# Antibody mutations against a DUF4258 domain protein

A phenylalanine on a helix, next in sequence to an arginine, is the most distinctive residue of this site on a DUF4258 domain-containing protein from the Parcubacteria group. The binder is an antibody Fv, with each chain numbered sequentially. All structures and binding effects here are computational estimates that await experimental testing.

Target sequence: MQKKNPLFPQKPALKWTMHVKGKMRFYGLSESRVKRVIAHPERAEAGIAPKTTAVMQPITKKGKITQEIWVMYQDKKTQRTIITAWRYPGKSPVRETIPIPGNIRDELQREGYLT

Starting design: VH: QVQLVQSGAEVKKPGSSVKVSCKASGYDLSNSVVHWVRQAPGQGLEWIGYIDTESGDAEYNQKFKDKATITADESTNTAYMELSSLRSEDTAVYYCARGLGGLNYWGQGTLVTVSS VL: DIQMTQSPSTLSASVGDRVTITCSASSSISDVHWYQQKPGKAPKLLIYTTSYLASGVPARFSGSGSGTEFTLTISSLQPDDFATYYCHQLYSSPPTFGQGTKVEVK

Structure prediction before any mutation:
């Protein structure tokens, strides 16, 4: 559908944190790739910080999931802040917390996102 | 097995241009980004830019914004960097590197020599 | 731009020595990555995200630090470790490398 569904308001203004830009450079993720994950997630779950959402798209080779691309963001009125992003090797368990790398969790804690 | 194979060494005159190729094998370029880094003789490493080969989006070091053009051809699994208006200080080894968990795989380097 | 300054620029050492290389950022960054380069060869990723060893890197290599100060340590220098080492930040654009530290035979 080329027009927005009336039940979904106008796209929020995107804010790219220094943290997420750094992780995008590290994991090889473009803005286009991150936007695609947000727009067409296969999974959407609560993020690890208050009022955050974590979304995922898989990378499939020969019918098998070989990676997952995860993006965590926070919406506030008209702004969407892209907080972090990463690649997860293989397929993560669905019934557990999101598979956020320990170093990213520690960085978010130091930056005050988890309190 | 992941490999990045670059085009061969070039000798160029000042004011000319050169296009360096970087062909990937063992993985699909569209699943990562390709960085370009240069190293002048006896000097350190300097980041030029990178490209997302799927979207064609590129980010450049502002120092190289008017010098380098980074492109990719997804159908041939090859990234390219073109350097224009070459000067003697552009003499360097130019590397491509896969940007997936840091710069974890590098091409062998392409020496570009600019002399009259 | 964030400037990465390594110390020392050159280091003479013997096999078995403990070697420490420092990397100082001009402003606070989240982490650094370390590369090893031998003459005529491309750099090789050693350590990513300050302290994580890349695949196949021996355990004698370690990294630490935060904020503006980071270190690479080789606990017992081996003959294969004589090389030039670079720190690198991907936190801010443009990504920048330190000027390098050459570890050479004493």
């Amino acid at each position: 559908m080329q027009k927005k569904n009336p039940l979904f308001p106008q796209k929020p203004a995107l804010k790219w944190t220094m943290h997420v830009k750094g992780k995008m450079r590290f994991y090889g993720l473009s803005e286009s790739r991150v936007k695609r994950v947000i727009a067409h997630p296969e999974r959407a779950e609560a993020g690890i910080a208050p009022k955050t959402t974590a979304v995922m798209q898989p990378i499939t080779k020969k019918g098998k999931i070989t990676q997952e691309i995860w993006v965590m963001y926070q919406d506030k009125k008209t702004q969407r802040t892209i907080i972090t992003a990463w690649r997860y090797p293989g397929k993560s368990p669905v019934r557990e917390t999101i598979p956020i790398p320990g170093n990213i969790r520690d960085e978010l804690q130091r930056e005050g996102y988890l309190t | 097995q992941v490999q990045l194979v670059q085009s061969g060494a070039e000798v160029k005159k000042p004011g000319s241009s050169v296009k360096v190729s970087c062909k990937a094998s063992g993985y699909d370029l569209s699943n990562s980004v390709v960085h370009w880094v240069r190293q002048a003789p006896g000097q350190g490493l300097e980041w030029i830019g990178y490209i997302d080969t799927e979207s064609g989006d590129a980010e450049y070091n502002q120092k190289f914004k008017d010098k380098a053009t980074i492109t990719a051809d997804e159908s041939t699994n090859t990234a390219y960097m073109e350097l224009s208006s070459l000067r003697s200080e552009d003499t360097a080894v130019y590397y491509c590197a896969r940007g997936l968990g840091g710069l974890n795989y590098w091409g062998q380097g392409t020496l570009v020599t600019v002399s009259s | 731009d964030i400037q990465m300054t390594q110390s020392p620029s050159t280091l003479s050492a013997s096999v078995g020595d403990r070697v420490t290389i420092t990397c100082s950022a001009s402003s606070s960054i989240s982490d650094v990555h370390w590369y090893q380069q031998k003459p005529g060869k491309a750099p090789k990723l050693l350590i990513y995200t300050t302290s994580y060893l890349a695949s196949g890197v021996p355990a004698r290599f370690s990294g630490s630090g935060s904020g503006t100060e980071f270190t690479l340590t080789i606990s017992s220098l081996q003959p294969d470790d004589f090389a030039t080492y670079y720190c690198h930040q991907l936190y801010s654009s443009p990504p920048t490398f330190g000027q390098g530290t050459k570890v050479e035979v004493k």

In the starting design, the light chain and heavy CDR-H3 surround target R25 and F26. CDR-H2 presents acidic side chains to target R25, S30, S32, R33 and R36, while CDR-L1 reaches target K23.

## Light L90→E

Light L90→E makes predicted affinity fall sharply. The leucine, in CDR-L3, rests against target R25 and F26 and hydrogen-bonds to R25 through its backbone. With glutamate, no reliable binding arrangement emerges. Despite the nearby arginine, a charge is probably a poor substitute for nonpolar contact with the ring.

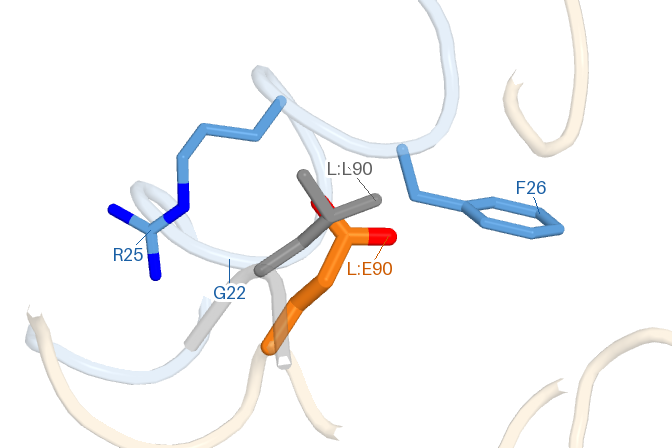
Light L90→E beside target G22, R25 and F26, with the old side chain gray, the new one orange and target residues blue. In every panel, a dashed line is a polar contact in that particular model; the text counts only contacts that most of the models share.

## Light S30→D

With light S30→D, predicted affinity rises, giving a new running best. In CDR-L1, the serine only grazes target E107 and R110, and the aspartate lightly touches H19, K23 and R110. An acid plausibly suits these basic neighbors. Light D31 also loses an unfavorable approach to target E107.

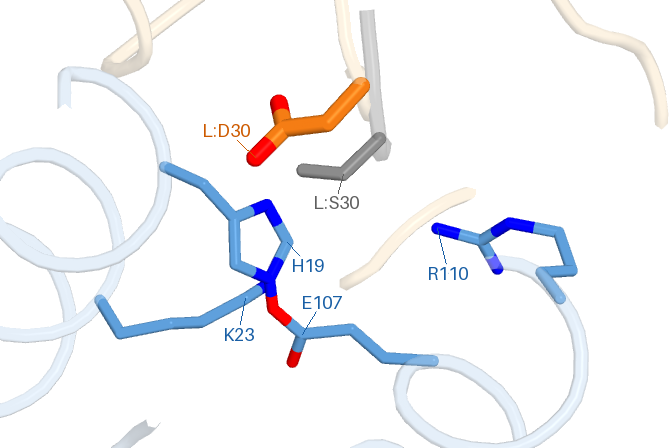
Light S30→D with target H19, K23, E107 and R110.

## Heavy S30→D and A58→T

Predicted affinity rises when heavy S30→D and A58→T are combined, and both are carried forward. In CDR-H1, position 30 trades a backbone hydrogen bond to target R33 for a hydrogen bond to Q67. Position 58, in CDR-H2, has no stable contact either way, but neighboring heavy D57 engages target S30 and S32 more fully. Either mutation could contribute.

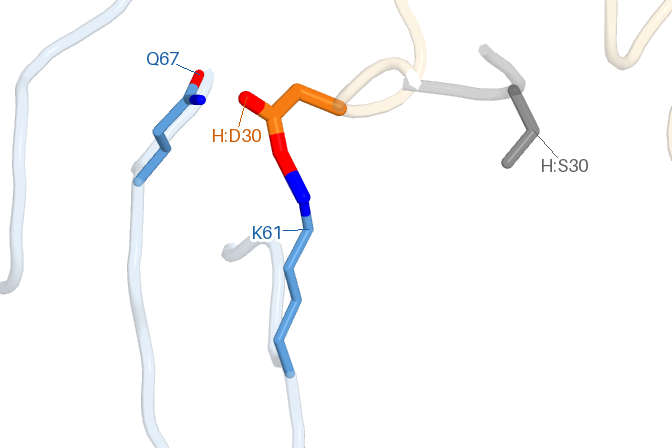
Heavy S30→D near target K61 and Q67, with the old binder overlaid on the new pose.

## Heavy G99→Y and G101→M

Heavy G99→Y with G101→M brings a steep fall in predicted affinity. Both CDR-H3 glycines skim target F26 and Y27, and the variant cannot be placed with confidence. Bulky side chains may prevent the loop's close backbone approach.

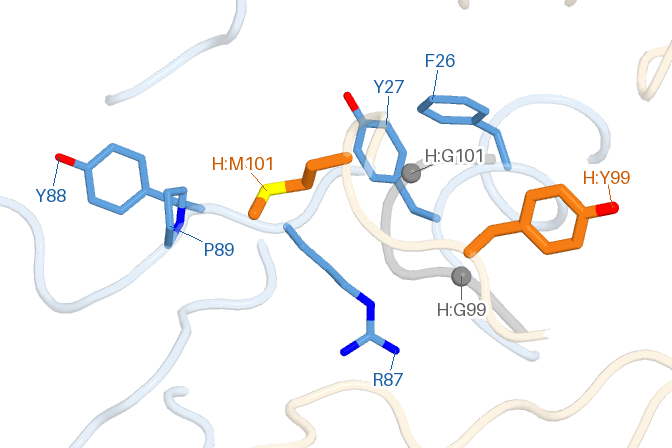
Heavy G99→Y and G101→M with target F26, Y27, R87, Y88 and P89.

## Heavy S55→K and D57→Y

For heavy S55→K with D57→Y, predicted affinity falls far below the running best. The serine brushes target S30 and S32, while the aspartate touches S30 and hydrogen-bonds to the side chain and backbone of S32. Neither replacement holds a contact, and heavy D52 loses its bond to target S30. CDR-H2 appears to need compact hydrogen-bond acceptors here, and added positive charge may also hurt.

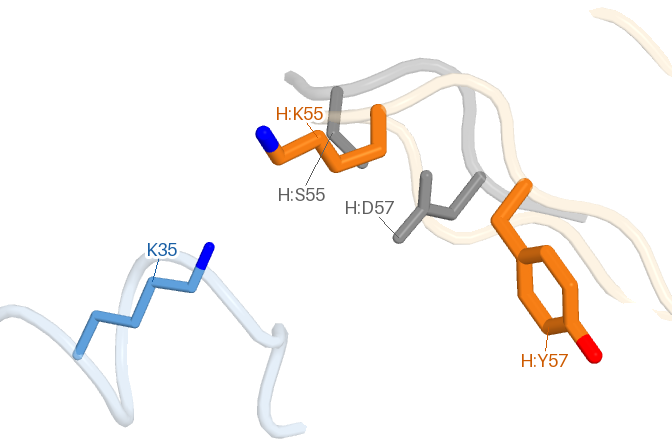
Heavy S55→K and D57→Y with target K35, the old binder overlaid on the new pose.

## Heavy D28→N and N31→V

Pairing heavy D28→N with N31→V makes predicted affinity fall. In the running best, D28 forms a salt bridge with target K61, and the N31 backbone bonds to target R87. Both interactions disappear. Asparagine lacks the charge for that bridge, though the cost cannot be assigned to one mutation.

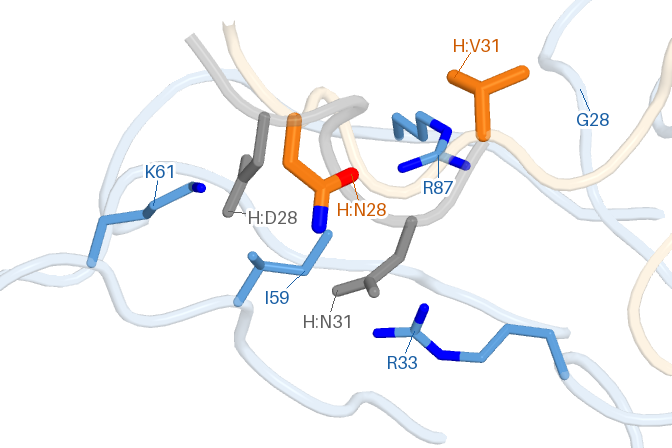
Heavy D28→N and N31→V with target G28, R33, I59, K61 and R87.

## Heavy L100→S and N104→Q

Heavy L100→S with N104→Q produces a rise in predicted affinity, and both join the running best. In CDR-H3, serine lies against target R87 as leucine did, while position 104 has no lasting contact in either form. A small polar residue may suit the arginine better, but the contacts do not explain the gain, and several polar interactions elsewhere are lost.

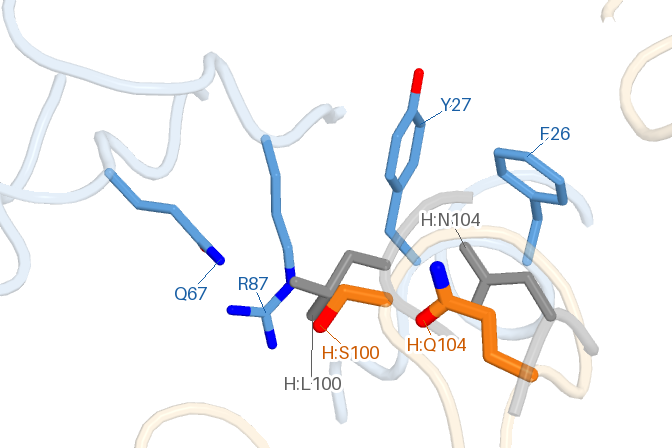
Heavy L100→S and N104→Q with target F26, Y27, Q67 and R87.

## Heavy D52→Y

Predicted affinity falls with heavy D52→Y. The tyrosine spreads across target G28, L29 and S30 but gives up the aspartate's hydrogen bond to S30. Heavy D57 also loses its hold on target S30 and S32. Broader contact apparently cannot replace this polar network.

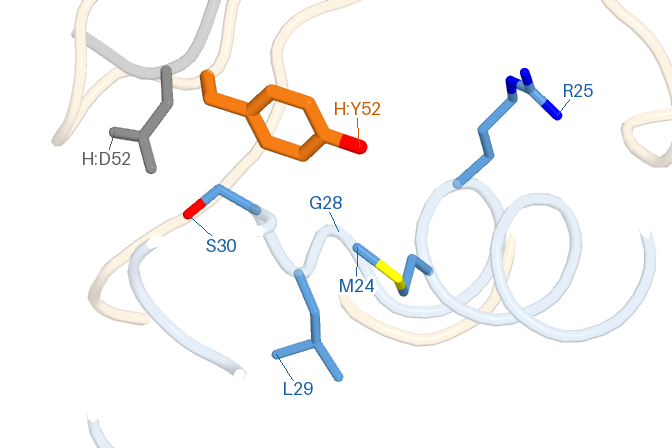
Heavy D52→Y with target M24, R25, G28, L29 and S30.

## Heavy D52→S and E59→I

After heavy D52→S and E59→I, predicted affinity falls steeply. These CDR-H2 mutations remove the aspartate bonded to target S30 and the glutamate salt-bridged to target R25, leaving no dependable model of the complex. The acids probably help anchor the loop, although their separate shares are unknown.

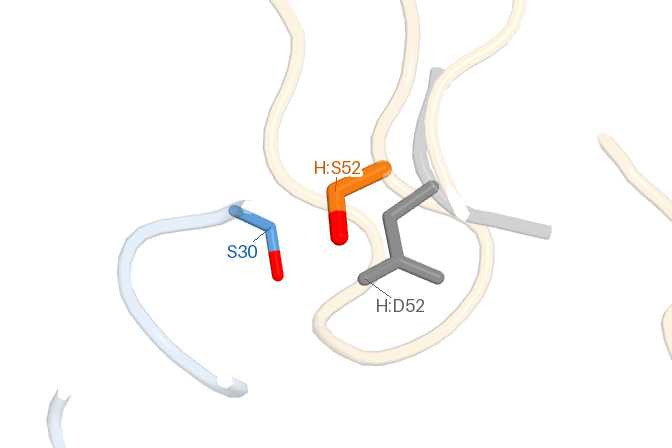
Heavy D52→S at target S30, with the variant overlaid on the earlier design's pose.

## Heavy D30→S and light D30→S

Heavy D30→S together with light D30→S causes predicted affinity to fall. By now, heavy D30 touches target I59, forms a salt bridge with K61 and bonds to R87 through its backbone. Light D30 pairs with target K23, despite lying near the acidic E107. The heavy serine has no stable contact and the light serine only glancing ones, so the lost salt bridges are a likely cause.

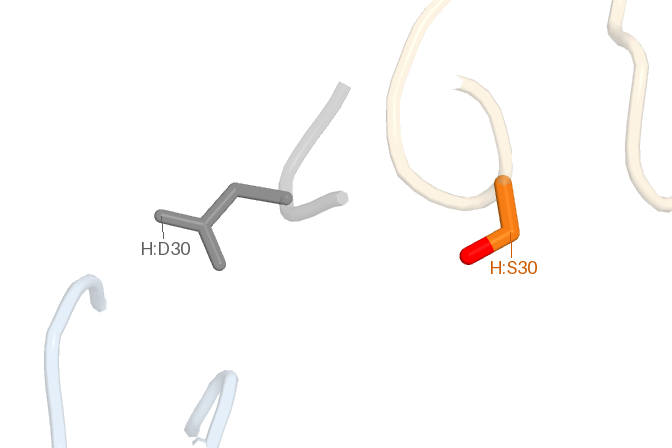
Heavy D30→S, with the old binder overlaid on the new pose and no target residue close enough to draw.

## Light S93→G

Light S93→G leaves predicted affinity essentially unchanged, and serine is retained. Either residue only skims target R25, suggesting that this CDR-L3 hydroxyl contributes little.

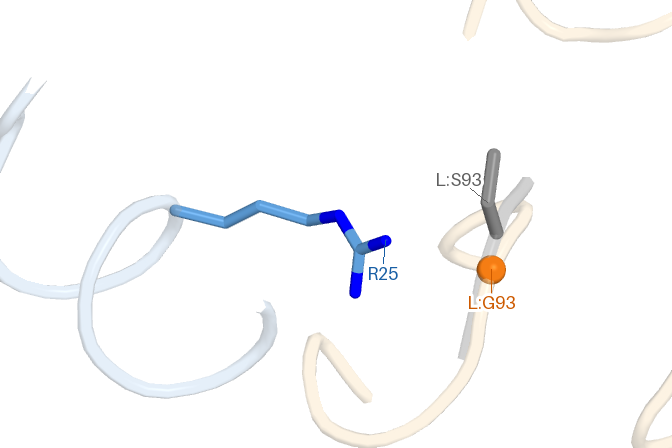
Light S93→G beside target R25.

## Heavy L29→S

With heavy L29→S, predicted affinity rises, and the variant becomes the running best. Neither residue touches the target consistently, so contacts offer no explanation. The mutation might alter how CDR-H1 presents the adjacent heavy D30.

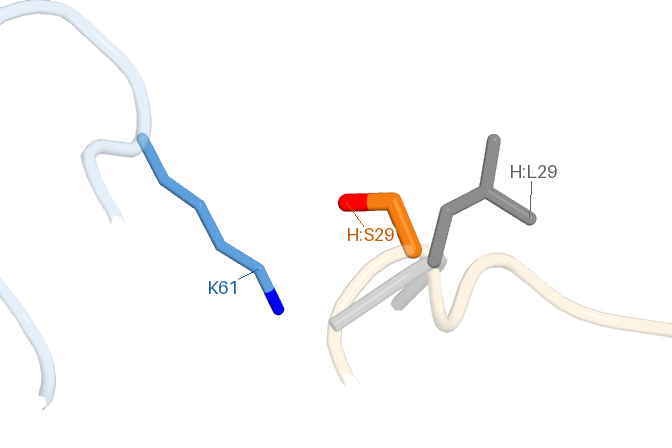
Heavy L29→S with target K61.

## Heavy S100→W and light Y91→D

A large fall in predicted affinity follows heavy S100→W with light Y91→D. Tryptophan extends the serine's contact with target R87 to Y27 and Q67. In CDR-L3, aspartate keeps the backbone bond to target R25 but loses the tyrosine's contact with M18. Light D30 also loses its bridge to target K23 and approaches the like-charged E111. Crowding in CDR-H3, an acid poorly matched to methionine, or both could be responsible.

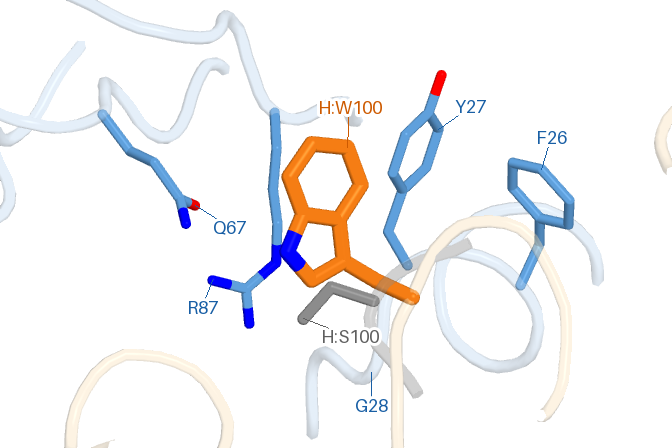
Heavy S100→W with target F26, Y27, G28, Q67 and R87.

## Heavy D30→Y and N31→F

Heavy D30→Y with N31→F makes predicted affinity fall markedly. Tyrosine lies against target I59, K61 and Q67 but loses the salt bridge to K61 and the backbone bond to R87. Phenylalanine gives up the asparagine's contact with target G28 and only grazes Q67. This patch seems to prefer charge pairing to aromatic bulk.

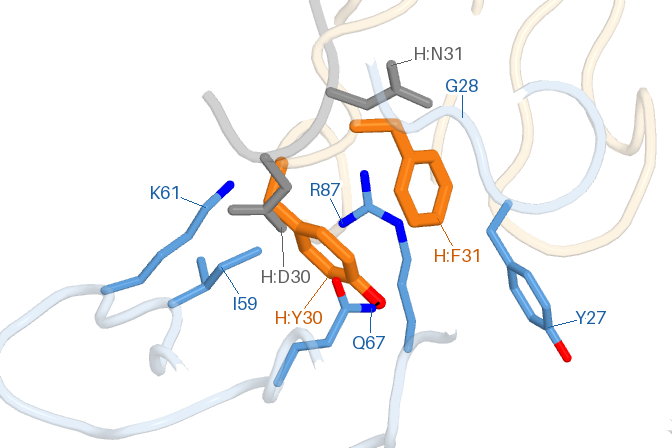
Heavy D30→Y and N31→F with target Y27, G28, I59, K61, Q67 and R87.

## Heavy D30→S and S100→L

Predicted affinity falls sharply when heavy D30→S and S100→L restore their starting residues. Serine 30 loses target I59, K61 and R87, merely brushing Q67, while leucine adds P89 to its contact with R87. Heavy D52 also lets go of target S30, and heavy E54 switches from target R36 to R33. The reversions may together unsettle the heavy chain's position.

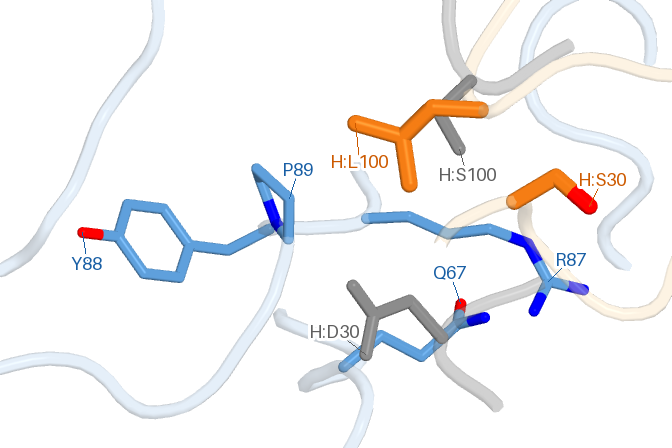
Heavy D30→S and S100→L with target Q67, R87, Y88 and P89, the old binder overlaid on the new pose.

## Light Y91→L

Light Y91→L on its own makes predicted affinity fall, so tyrosine stays. Leucine preserves both the contact with target M18 and the backbone bond to R25, leaving the loss unexplained. An aromatic ring may simply fit the methionine better.

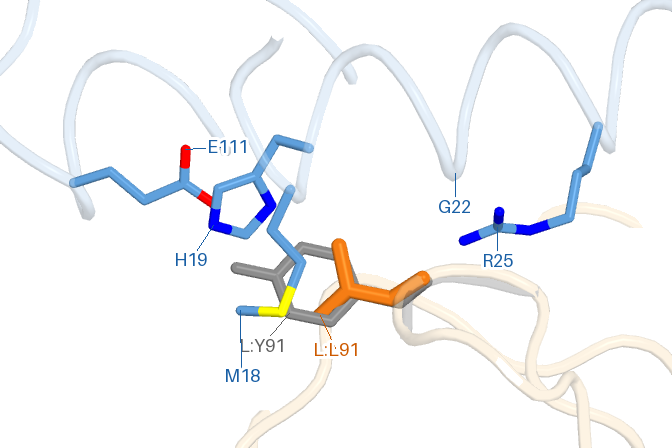
Light Y91→L with target M18, H19, G22, R25 and E111.

## What the target wants from a binder

The best design overall is the heavy L29→S variant, which also carries heavy S30→D, A58→T, L100→S and N104→Q and light S30→D. Its interface is confidently modelled, and its predicted affinity is far above that of the starting design.

Final design: VH: QVQLVQSGAEVKKPGSSVKVSCKASGYDSDNSVVHWVRQAPGQGLEWIGYIDTESGDTEYNQKFKDKATITADESTNTAYMELSSLRSEDTAVYYCARGSGGLQYWGQGTLVTVSS VL: DIQMTQSPSTLSASVGDRVTITCSASSSIDDVHWYQQKPGKAPKLLIYTTSYLASGVPARFSGSGSGTEFTLTISSLQPDDFATYYCHQLYSSPPTFGQGTKVEVK

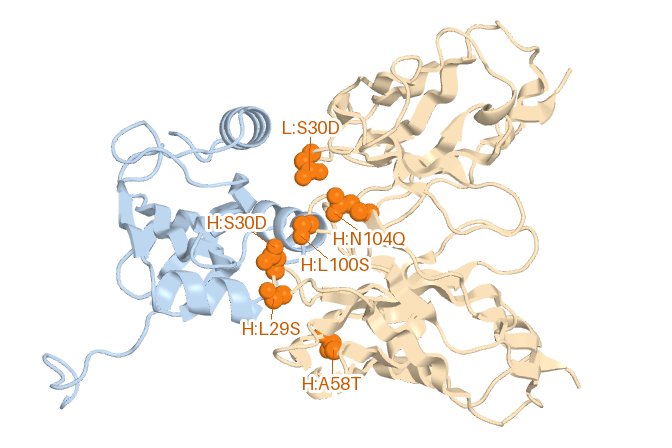
The final complex, with the target pale blue, the binder pale orange and side chains that differ from the start as orange spheres.

At the center, the predictions favor nonpolar and aromatic contact. Light L90, H33 and Y48 surround target F26, and light Y91 covers M18. They also favor a compact CDR-H3, where heavy G101 and G102 bond to the F26 backbone and S100 rests against R87.

Around this core, the predictions favor acids. Heavy D30 pairs with target K61, heavy E54 with R36, heavy E59 with R25, and light D30 and D31 with K23. Heavy D52 and D57 hydrogen-bond to the target's S30–S32 stretch. Away from direct contact, serine is preferred to leucine at heavy 29.

The predictions disfavor a charge at light 90, loss of the ring at light 91, bulk in CDR-H3, and aromatic replacements for the heavy-chain aspartates, although several of these preferences rest on paired mutations. Touching more of this target does not by itself raise predicted affinity.